User: The target is 7,8-dihydroneopterin aldolase from unclassified Gammaproteobacteria, an enzyme of folate biosynthesis; the sequence may be only one domain of it. The binder is a nanobody, with both chains numbered sequentially from their first residue.
Target sequence: MDKVFIKSLEVETIIGIWESEKKTKQKIILDIEISVDAKSASLKDTIDATINYQKVAERIIDFTSNSSFQLVETLAEAICEIILDEFLSKWVKVTVTKIKAVKDVSFVGVTIERTQEK
Starting nanobody: QVQLVESGGGLVQVGGSLRLSCVVSGSDADFLAMGWYRQAPGKRREMVADIGRRPRQYYAGSVKGRFTISRDNAKKTSYLQMNNVKPEDTGVYYCRLYVGEEYWGQGTQVTVSS

This is the structural model for those sequences.
């Protein structure tokens, strides 16, 4: 499967179930993979023939930085839906990582994979 | 050719309500994924609410429980119901459509007064 990717996208957002987390933005890490048809895109060699990863990053930074979800799962689902709906991708994989959210653990998070079903 | 036109802005008292509308016109543009943004004086434009194809609704933390986004696909219209408004809700409200390309409306002013 051909993919465009965005790795280690750092965003500050309000996320978590604890009252202290609801008051202050924390840095999280997003990893995003999006299906593309690289062969077809290469035939036209234009940005409108593929996924514009700059526009994806800008959209997701803006959405995430303004969000205030409790669960990483909810944020990950929202990001998947945005990418499938707005960038017309057939497949997306999103990992949301919290940093040092658990004692003695550097990273915890969720990975969600979704496909266009409708 | 695709155009977004916001309406419904105006003056509203603290604790009051307004309903904003955004009508999409143009050829056969896909309407199903839209958002509302706002920009207060001297601040960056910020997301307020999003509605997606699997009709999930997402809200900025500052408006959760007070604002509701909805849409009428037959009328190609998105709505933002603003309840219990606060002074910090003052700003220009923009609707946004993204389907391969990004489209913005011209904005509608909302002013919250005491």
């Amino acid at each position: 499967m051909d993919k465009v990717f965005i790795k280690s996208l750092e965003v500050e957002t309000i996320i978590g179930i604890w009252e202290s987390e609801k008051k202050t933005k924390q840095k999280i890490i997003l990893d995003i993979e999006i299906s593309v048809d690289a062969k077809s895109a290469s035939l036209k060699d234009t940005i409108d023939a593929t996924i514009n990863y700059q526009k994806v990053a800008e959209r997701i930074i803006d959405f995430t930085s303004n969000s205030s979800f409790q669960l990483v799962e909810t944020l990950a689902e929202a990001i998947c839906e945005i990418i499938l709906d707005e960038f017309l991708s057939k497949w997306v994989k999103v990992t949301v990582t919290k940093i040092k959210a658990v004692k003695d653990v550097s990273f915890v998070g969720v990975t969600i994979e979704r496909t266009q079903e409708k | 050719q695709v155009q977004l036109v916001e309406s419904g802005g105006g003056l509203v008292q603290v604790g009051g309500s307004l309903r904003l509308s955004c009508v999409v016109s143009g050829s056969d543009a896909d309407f199903l994924a839209m958002g509302w943004y706002r920009q207060a004086p001297g601040k960056r434009r910020e997301m307020v609410a999003d509605i997606g194809r699997r009709p999930r609704q997402y809200y900025a933390g500052s408006v959760k429980g007070r604002f509701t986004i909805s849409r009428d696909n037959a009328k190609k219209t998105s709505y933002l119901q603003m309840n219990n408004v606060k002074p910090e809700d003052t700003g220009v409200y923009y609707c946004r459509l993204y389907v391969g390309e990004e489209y913005w409306g011209q904005g509608t002013q909302v002013t919250v007064s005491s």
What does the site look like?

Advisor: It is mostly helical and strongly acidic. Target Glu77, Glu81, Asp85 and Glu86 line it, with Asp62 nearby and Glu117 in a loop. Lys55 and Arg59 add positive charge, while Phe63, Phe69 and Ala78 offer a greasy patch. The starting nanobody covers it with all three CDRs and some framework. Every structure and verdict here is a model's opinion of the interface, computed rather than measured at the bench.

User: The first trial is Val99Arg, in CDR3. What does the valine do, and how does the mutation fare?

Advisor: Val99 only grazes target Glu86. The predicted affinity is about unchanged, so the baseline stays. Arg99 makes only slight contact with target Glu86 and Leu88, and the binder's Arg56 loses its salt bridge with target Glu77. A plausible reason for the flat result is that a side chain so lightly engaged has little to lose.

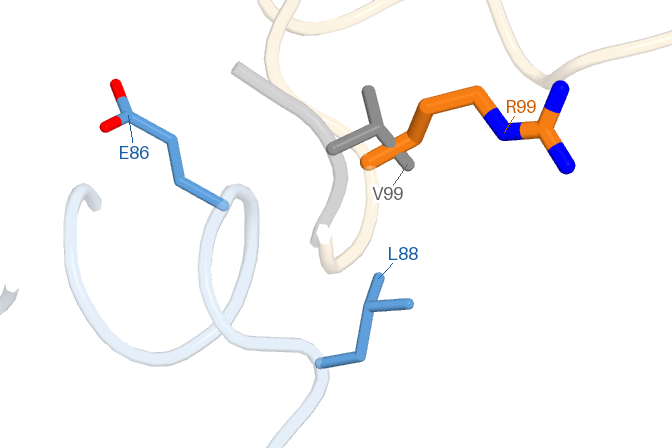
Val99Arg with target Glu86 and Leu88; the old side chain is gray, the new one orange and the target's residues blue. Only one of the repeated predictions is pictured each time, with dashes for its possible hydrogen bonds; the text goes by what most predictions agree on, which may be fewer bonds.

User: Next to it, what about Tyr98Asp?

Advisor: Tyr98, also in CDR3, lies against target Glu86. The mutation is strongly disfavored by the calculation, and the baseline is kept. The model finds no placement it trusts, so there are no new contacts to read. The likely problem is charge: aspartate brings a negative group towards an already negative glutamate.

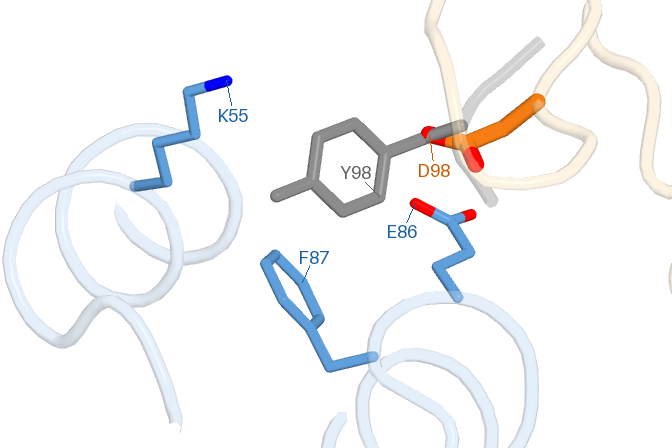
Tyr98Asp with target Lys55, Glu86 and Phe87.

User: And Arg96Glu, in the same loop?

Advisor: Arg96 rests against target Arg59, despite their matching positive charges. Predicted affinity is much lower with glutamate, and the baseline does not move. Again the model offers no reliable pose. The contact with Arg59 doesn't explain this, since opposite charges should attract; perhaps the arginine's positive charge matters to the acidic surface as a whole.

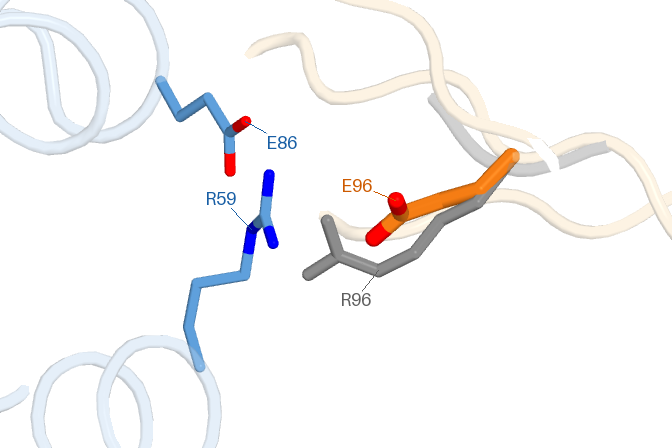
Arg96Glu, laid onto the earlier design's pose, with target Arg59 and Glu86.

User: Moving to CDR2, what does Arg54Tyr do?

Advisor: Arg54 hydrogen-bonds to target Glu81 through its backbone. The predicted effect is negative, so the baseline remains. The tyrosine version has no dependable pose. A reasonable inference is that losing a positive charge beside acidic residues costs more than an aromatic ring returns.

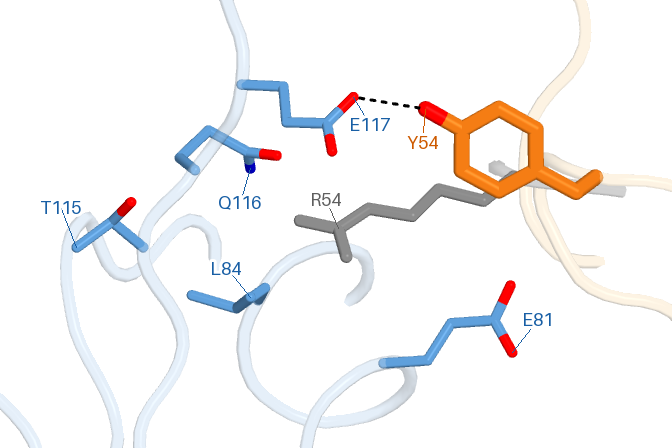
Arg54Tyr with target Glu81, Leu84, Thr115, Gln116 and Glu117.

User: Two residues along, Arg56Pro?

Advisor: Arg56 forms a salt bridge with target Glu77 and lies against target Glu81. Proline is far inferior by the score, and the baseline stands. No trustworthy pose emerges. Proline cannot form that salt bridge, which probably contributes to the drop.

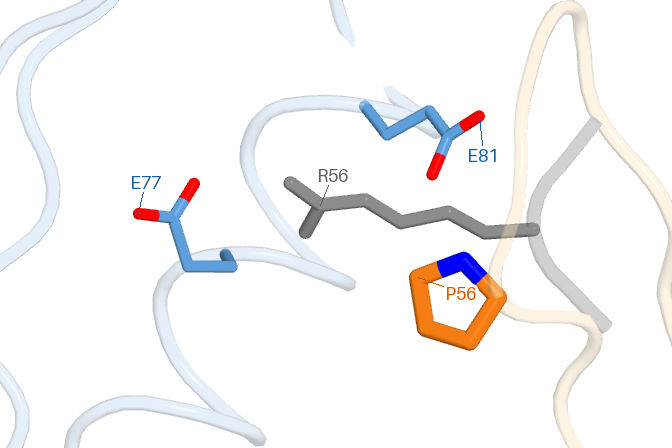
Arg56Pro with target Glu77 and Glu81.

User: Back at CDR3, what about Arg96Gln, which keeps much of the length but not the charge?

Advisor: The residue replaced is the same arginine beside target Arg59. The calculation disfavors glutamine by a wide margin, leaving the baseline as it was. The interface is not confidently placed. Since glutamine is long and polar, the missing positive charge is the likelier culprit.

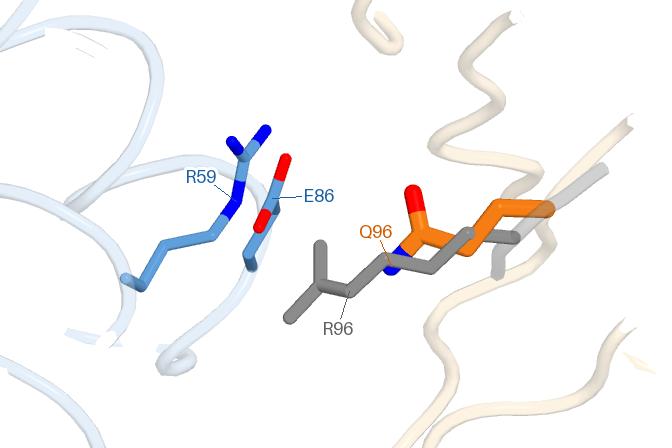
Arg96Gln with target Arg59 and Glu86.

User: And Arg96Asp?

Advisor: Once more, what goes is the arginine's packing on target Arg59. Predicted affinity falls steeply, so the baseline is retained. There is no confident arrangement to inspect. Aspartate, like glutamate, reverses the charge, which probably suits this acidic surface poorly.

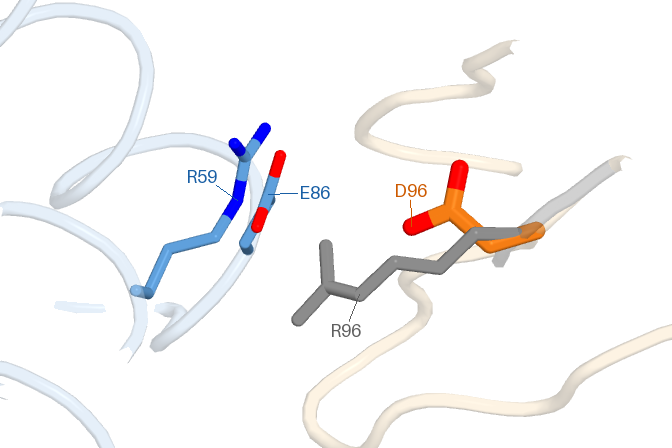
Arg96Asp, laid onto the earlier design's pose, with target Arg59 and Glu86.

User: In CDR1, how does Ala33Tyr compare?

Advisor: Ala33 is a small residue packed on target Glu86. Tyrosine is inferior by the score, and the baseline holds. Tyr33 actually touches more, reaching target Ile82, Asp85 and Glu86, but the binder's Met47 loses its packing on target Asn66. The larger side chain may be disturbing its surroundings.

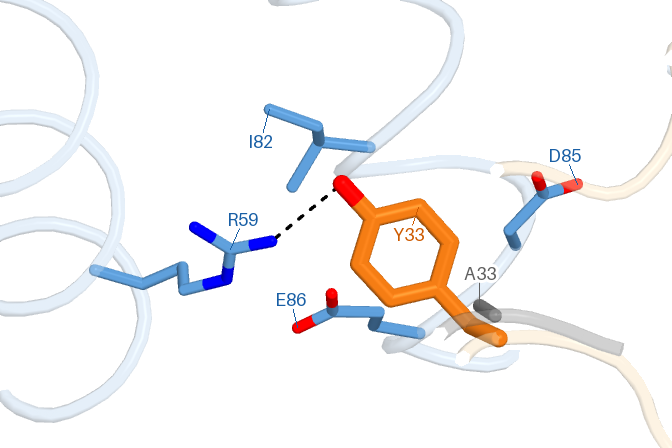
Ala33Tyr with target Arg59, Ile82, Asp85 and Glu86.

User: What about Arg96Ser, a short polar replacement?

Advisor: It too removes the arginine that sits against target Arg59. The predicted effect is strongly negative; the baseline is unchanged. The model cannot settle the pose. Serine is both shorter and uncharged, so this trial alone cannot separate length from charge, though it fits a need for the positive group.

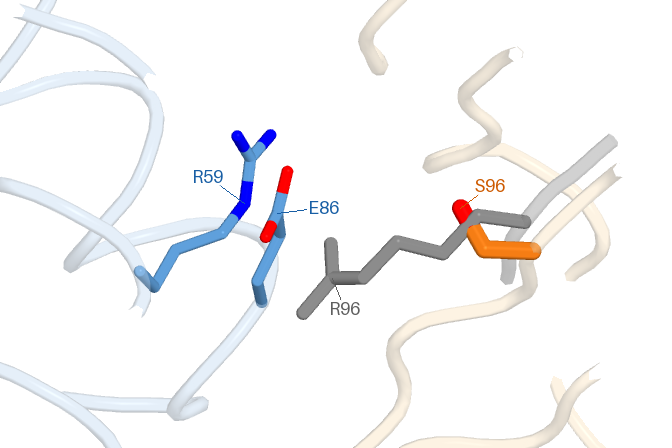
Arg96Ser with target Arg59 and Glu86.

User: In CDR2 there is also Gly52Thr. What happens there?

Advisor: Gly52 has no side chain and only skims target Glu81 and Asp85. Threonine is favored by the calculation, a plain gain, and the design carrying it becomes the baseline. Thr52 packs on target Glu81 and hydrogen-bonds to it, and the binder's Arg54 now forms a salt bridge with that glutamate. The added hydroxyl probably helps by giving Glu81 a polar partner.

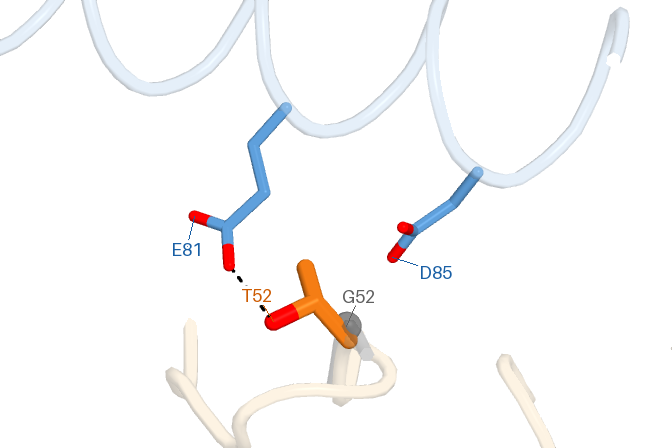
Gly52Thr with target Glu81 and Asp85.

User: On that new baseline, what does Tyr58Phe do?

Advisor: Tyr58, at the end of CDR2, packs on target Phe63, Phe69 and Ala78 and hydrogen-bonds to target Glu81. Predicted affinity is lower, so threonine at 52 with tyrosine at 58 remains the baseline. Phe58 keeps all the greasy packing and loses only the hydrogen bond. As the two side chains differ by one hydroxyl, that bond is the likely loss.

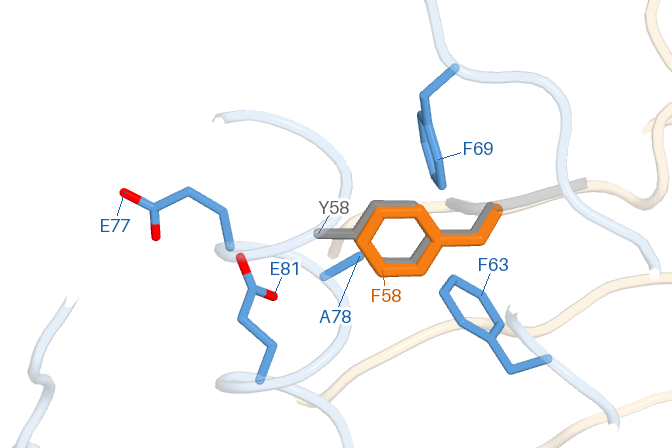
Tyr58Phe with target Phe63, Phe69, Glu77, Ala78 and Glu81.

User: And Tyr98Ala, in CDR3?

Advisor: Tyr98 still packs on target Glu86. Alanine is superior by the score, and by a large margin, so it joins Gly52Thr in the baseline. Ala98 packs on the same glutamate, and the listed contacts don't explain the size of the gain. Perhaps a small, uncharged residue simply fits better here than a bulky ring.

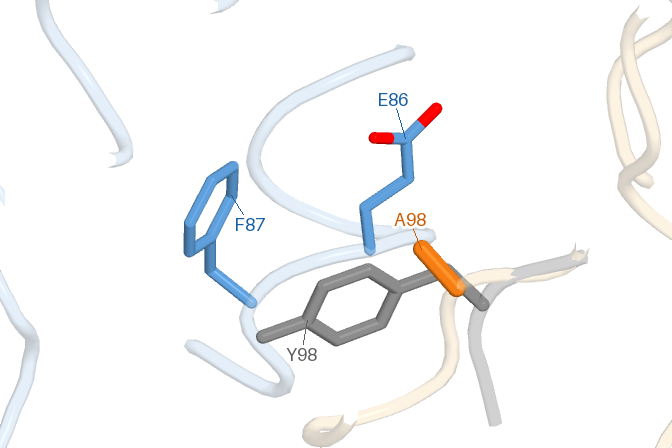
Tyr98Ala with target Glu86 and Phe87.

User: With alanine next door, how does Val99Arg look?

Advisor: Val99 now lightly touches target Asp85, Glu86 and Leu88. The mutation is neutral by the score, and the baseline stays put. Arg99 packs on target Leu88, while the binder's Arg54 loses a salt bridge with target Glu117. The gain and the loss may roughly cancel.

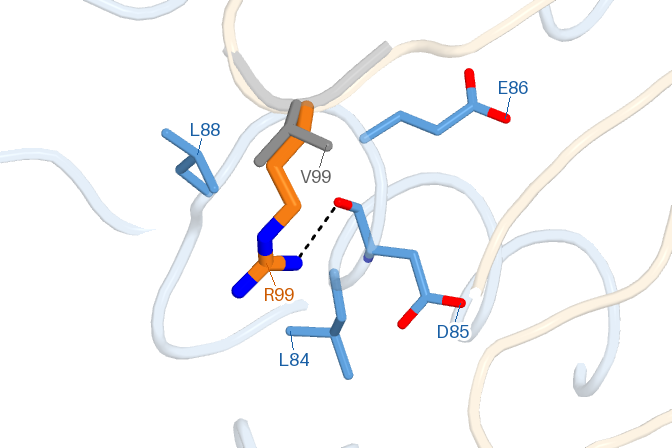
Val99Arg with target Leu84, Asp85, Glu86 and Leu88.

User: What of Arg53Ser, in CDR2?

Advisor: Arg53 packs on target Asp85 and hydrogen-bonds to it through its backbone. The calculation sees no real difference, so the baseline is not replaced. Ser53 keeps the backbone bond and adds one from its side chain, though Arg54's salt bridge with target Glu117 disappears. Serine's polar group may make up for the lost arginine.

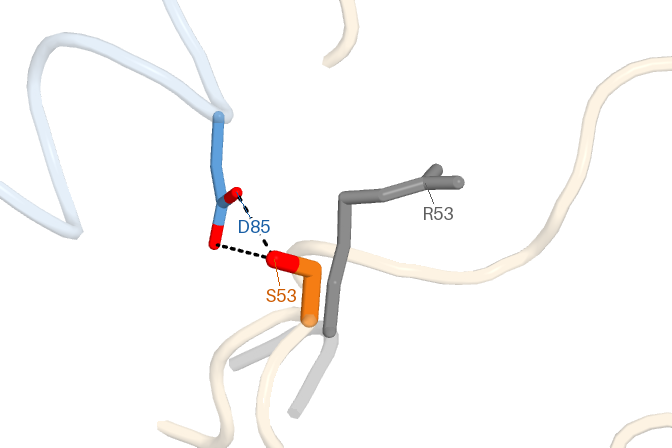
Arg53Ser with target Asp85.

User: And Thr52Glu, at the position that was once glycine?

Advisor: Thr52 packs on target Glu81 and hydrogen-bonds to it. Predicted affinity barely shifts, and the baseline keeps its threonine. Glu52 gains a salt bridge with target Arg59 but sits near target Asp85 and Glu86, whose charge matches its own. Attraction and repulsion plausibly offset each other.

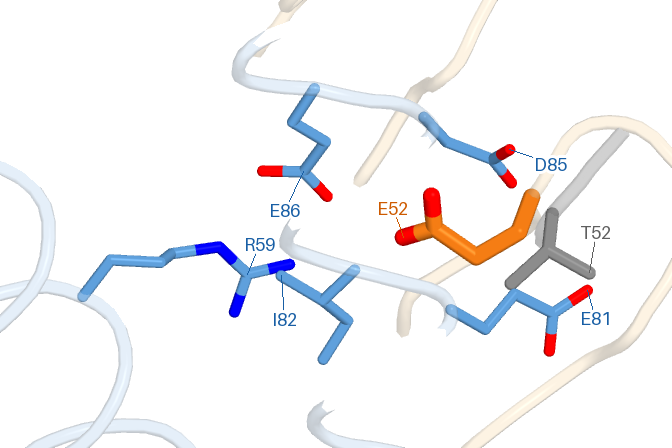
Thr52Glu with target Arg59, Glu81, Ile82, Asp85 and Glu86.

User: What about Asp50Ser, at the start of CDR2?

Advisor: Asp50 forms a salt bridge with target Arg59, although target Glu86 is uncomfortably close. Serine is disfavored by the calculation; the baseline survives. Ser50 still hydrogen-bonds to Arg59, and the binder's Glu102 picks up a salt bridge with target Lys55, but Arg96 no longer packs on Arg59. A neutral partner probably holds that arginine less well than a charged one.

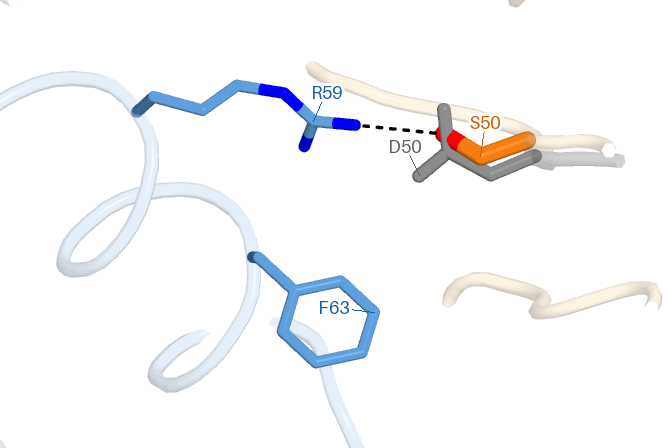
Asp50Ser with target Arg59 and Phe63.

User: And Arg56Tyr?

Advisor: In this baseline Arg56 packs on target Glu81. The predicted effect is negative, so the arginine stays. Tyr56 packs on the same glutamate, but the binder's Tyr58 loses its hydrogen bond there. Losing a positive charge beside Glu81 may also count against it.

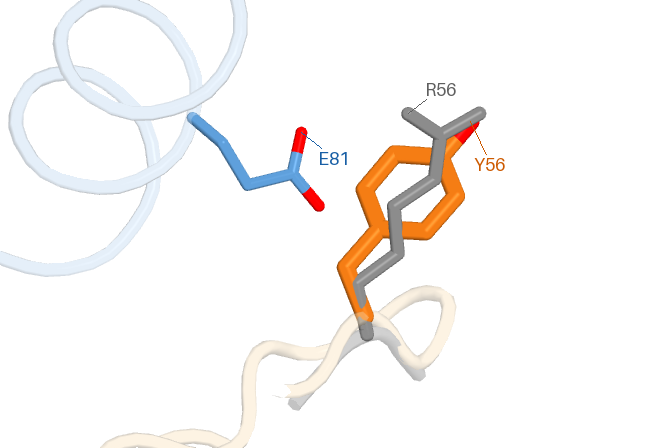
Arg56Tyr with target Glu81.

User: In CDR3, what does Gly100Leu change?

Advisor: Gly100 pairs with target Glu86, backbone to backbone, through a hydrogen bond. Leucine scores as inferior, and the baseline is kept. Leu100 packs on target Leu88 instead, and the backbone bond is gone. The greasy contact apparently doesn't repay that loss.

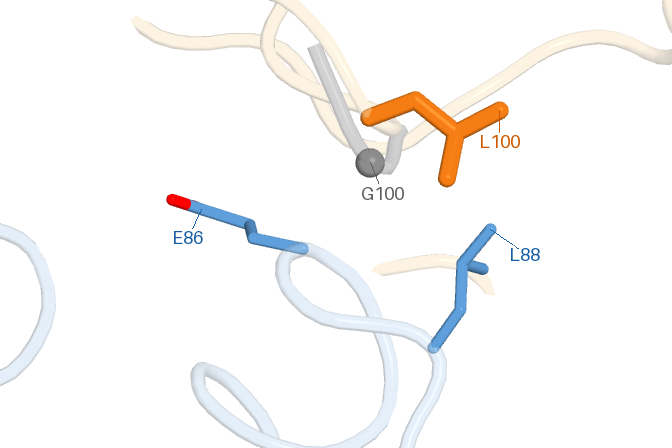
Gly100Leu with target Glu86 and Leu88.

User: And Ala33Val, a modest increase in size?

Advisor: Ala33 packs on target Asp85 here. Predicted affinity is lower with valine, so the baseline is again unchanged. Val33 touches both Asp85 and Glu86, yet the binder's Met47 loses a backbone hydrogen bond to target Asp62. As with tyrosine, extra bulk seems unwelcome.

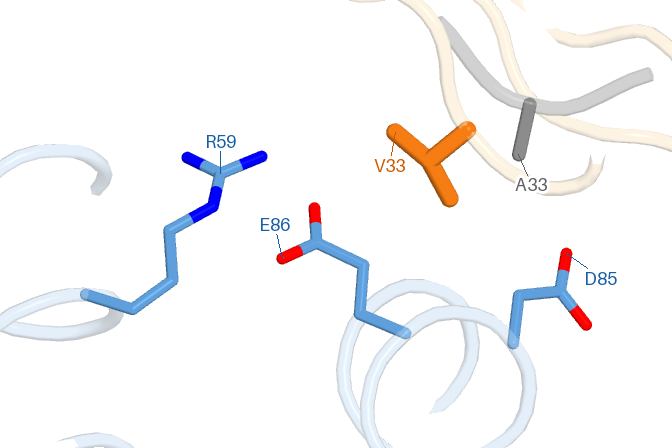
Ala33Val with target Arg59, Asp85 and Glu86.

User: Which design stands as the overall best?

Advisor: The one with Gly52Thr and Tyr98Ala, whose predicted affinity is far higher than the starting nanobody's. Its modelled interface is confident, and Arg96 now also forms a salt bridge with target Glu86.
Best design: QVQLVESGGGLVQVGGSLRLSCVVSGSDADFLAMGWYRQAPGKRREMVADITRRPRQYYAGSVKGRFTISRDNAKKTSYLQMNNVKPEDTGVYYCRLAVGEEYWGQGTQVTVSS

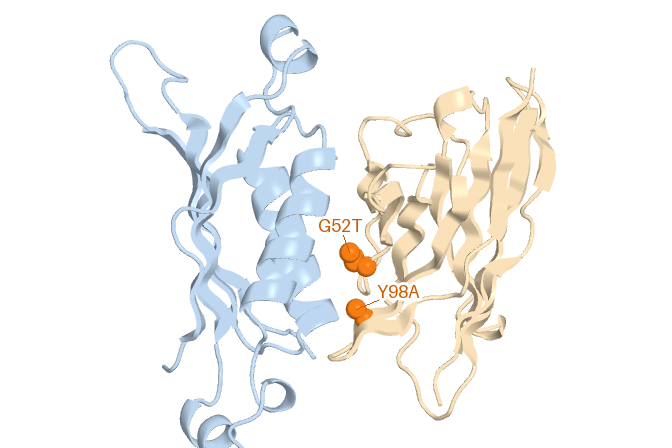
The whole complex, target pale blue and nanobody pale orange, with the side chains that differ from the start, Thr52 and Ala98, as orange spheres.

User: So what does this target want from a binder?

Advisor: The predictions favor positive charge facing the acidic helices. Arg96 is the clearest case: glutamate, glutamine, aspartate and serine all fare far worse. Arg56 also looks valuable, since proline and tyrosine both lose ground, and Arg54 did better than the one alternative tried. Arg53 is more replaceable, as serine does about as well.

Negative charge needs care. Asp50 is favored over serine, probably for its salt bridge with target Arg59, but aspartate at 98 is heavily penalized beside Glu86. At 52, threonine beats glycine, while glutamate only matches threonine.

Tyr58 appears to need both its ring, for the greasy patch, and its hydroxyl, for Glu81. Small residues are preferred at 33, where valine and tyrosine both lose, and at 98, where alanine greatly outscores tyrosine for reasons the contacts leave open. Gly100 is better left alone, probably for its backbone bond to Glu86. Position 99 tolerates arginine without reward. What to avoid, then, is acid next to Glu86, bulk at 33, and trading away the arginines at 96 and 56.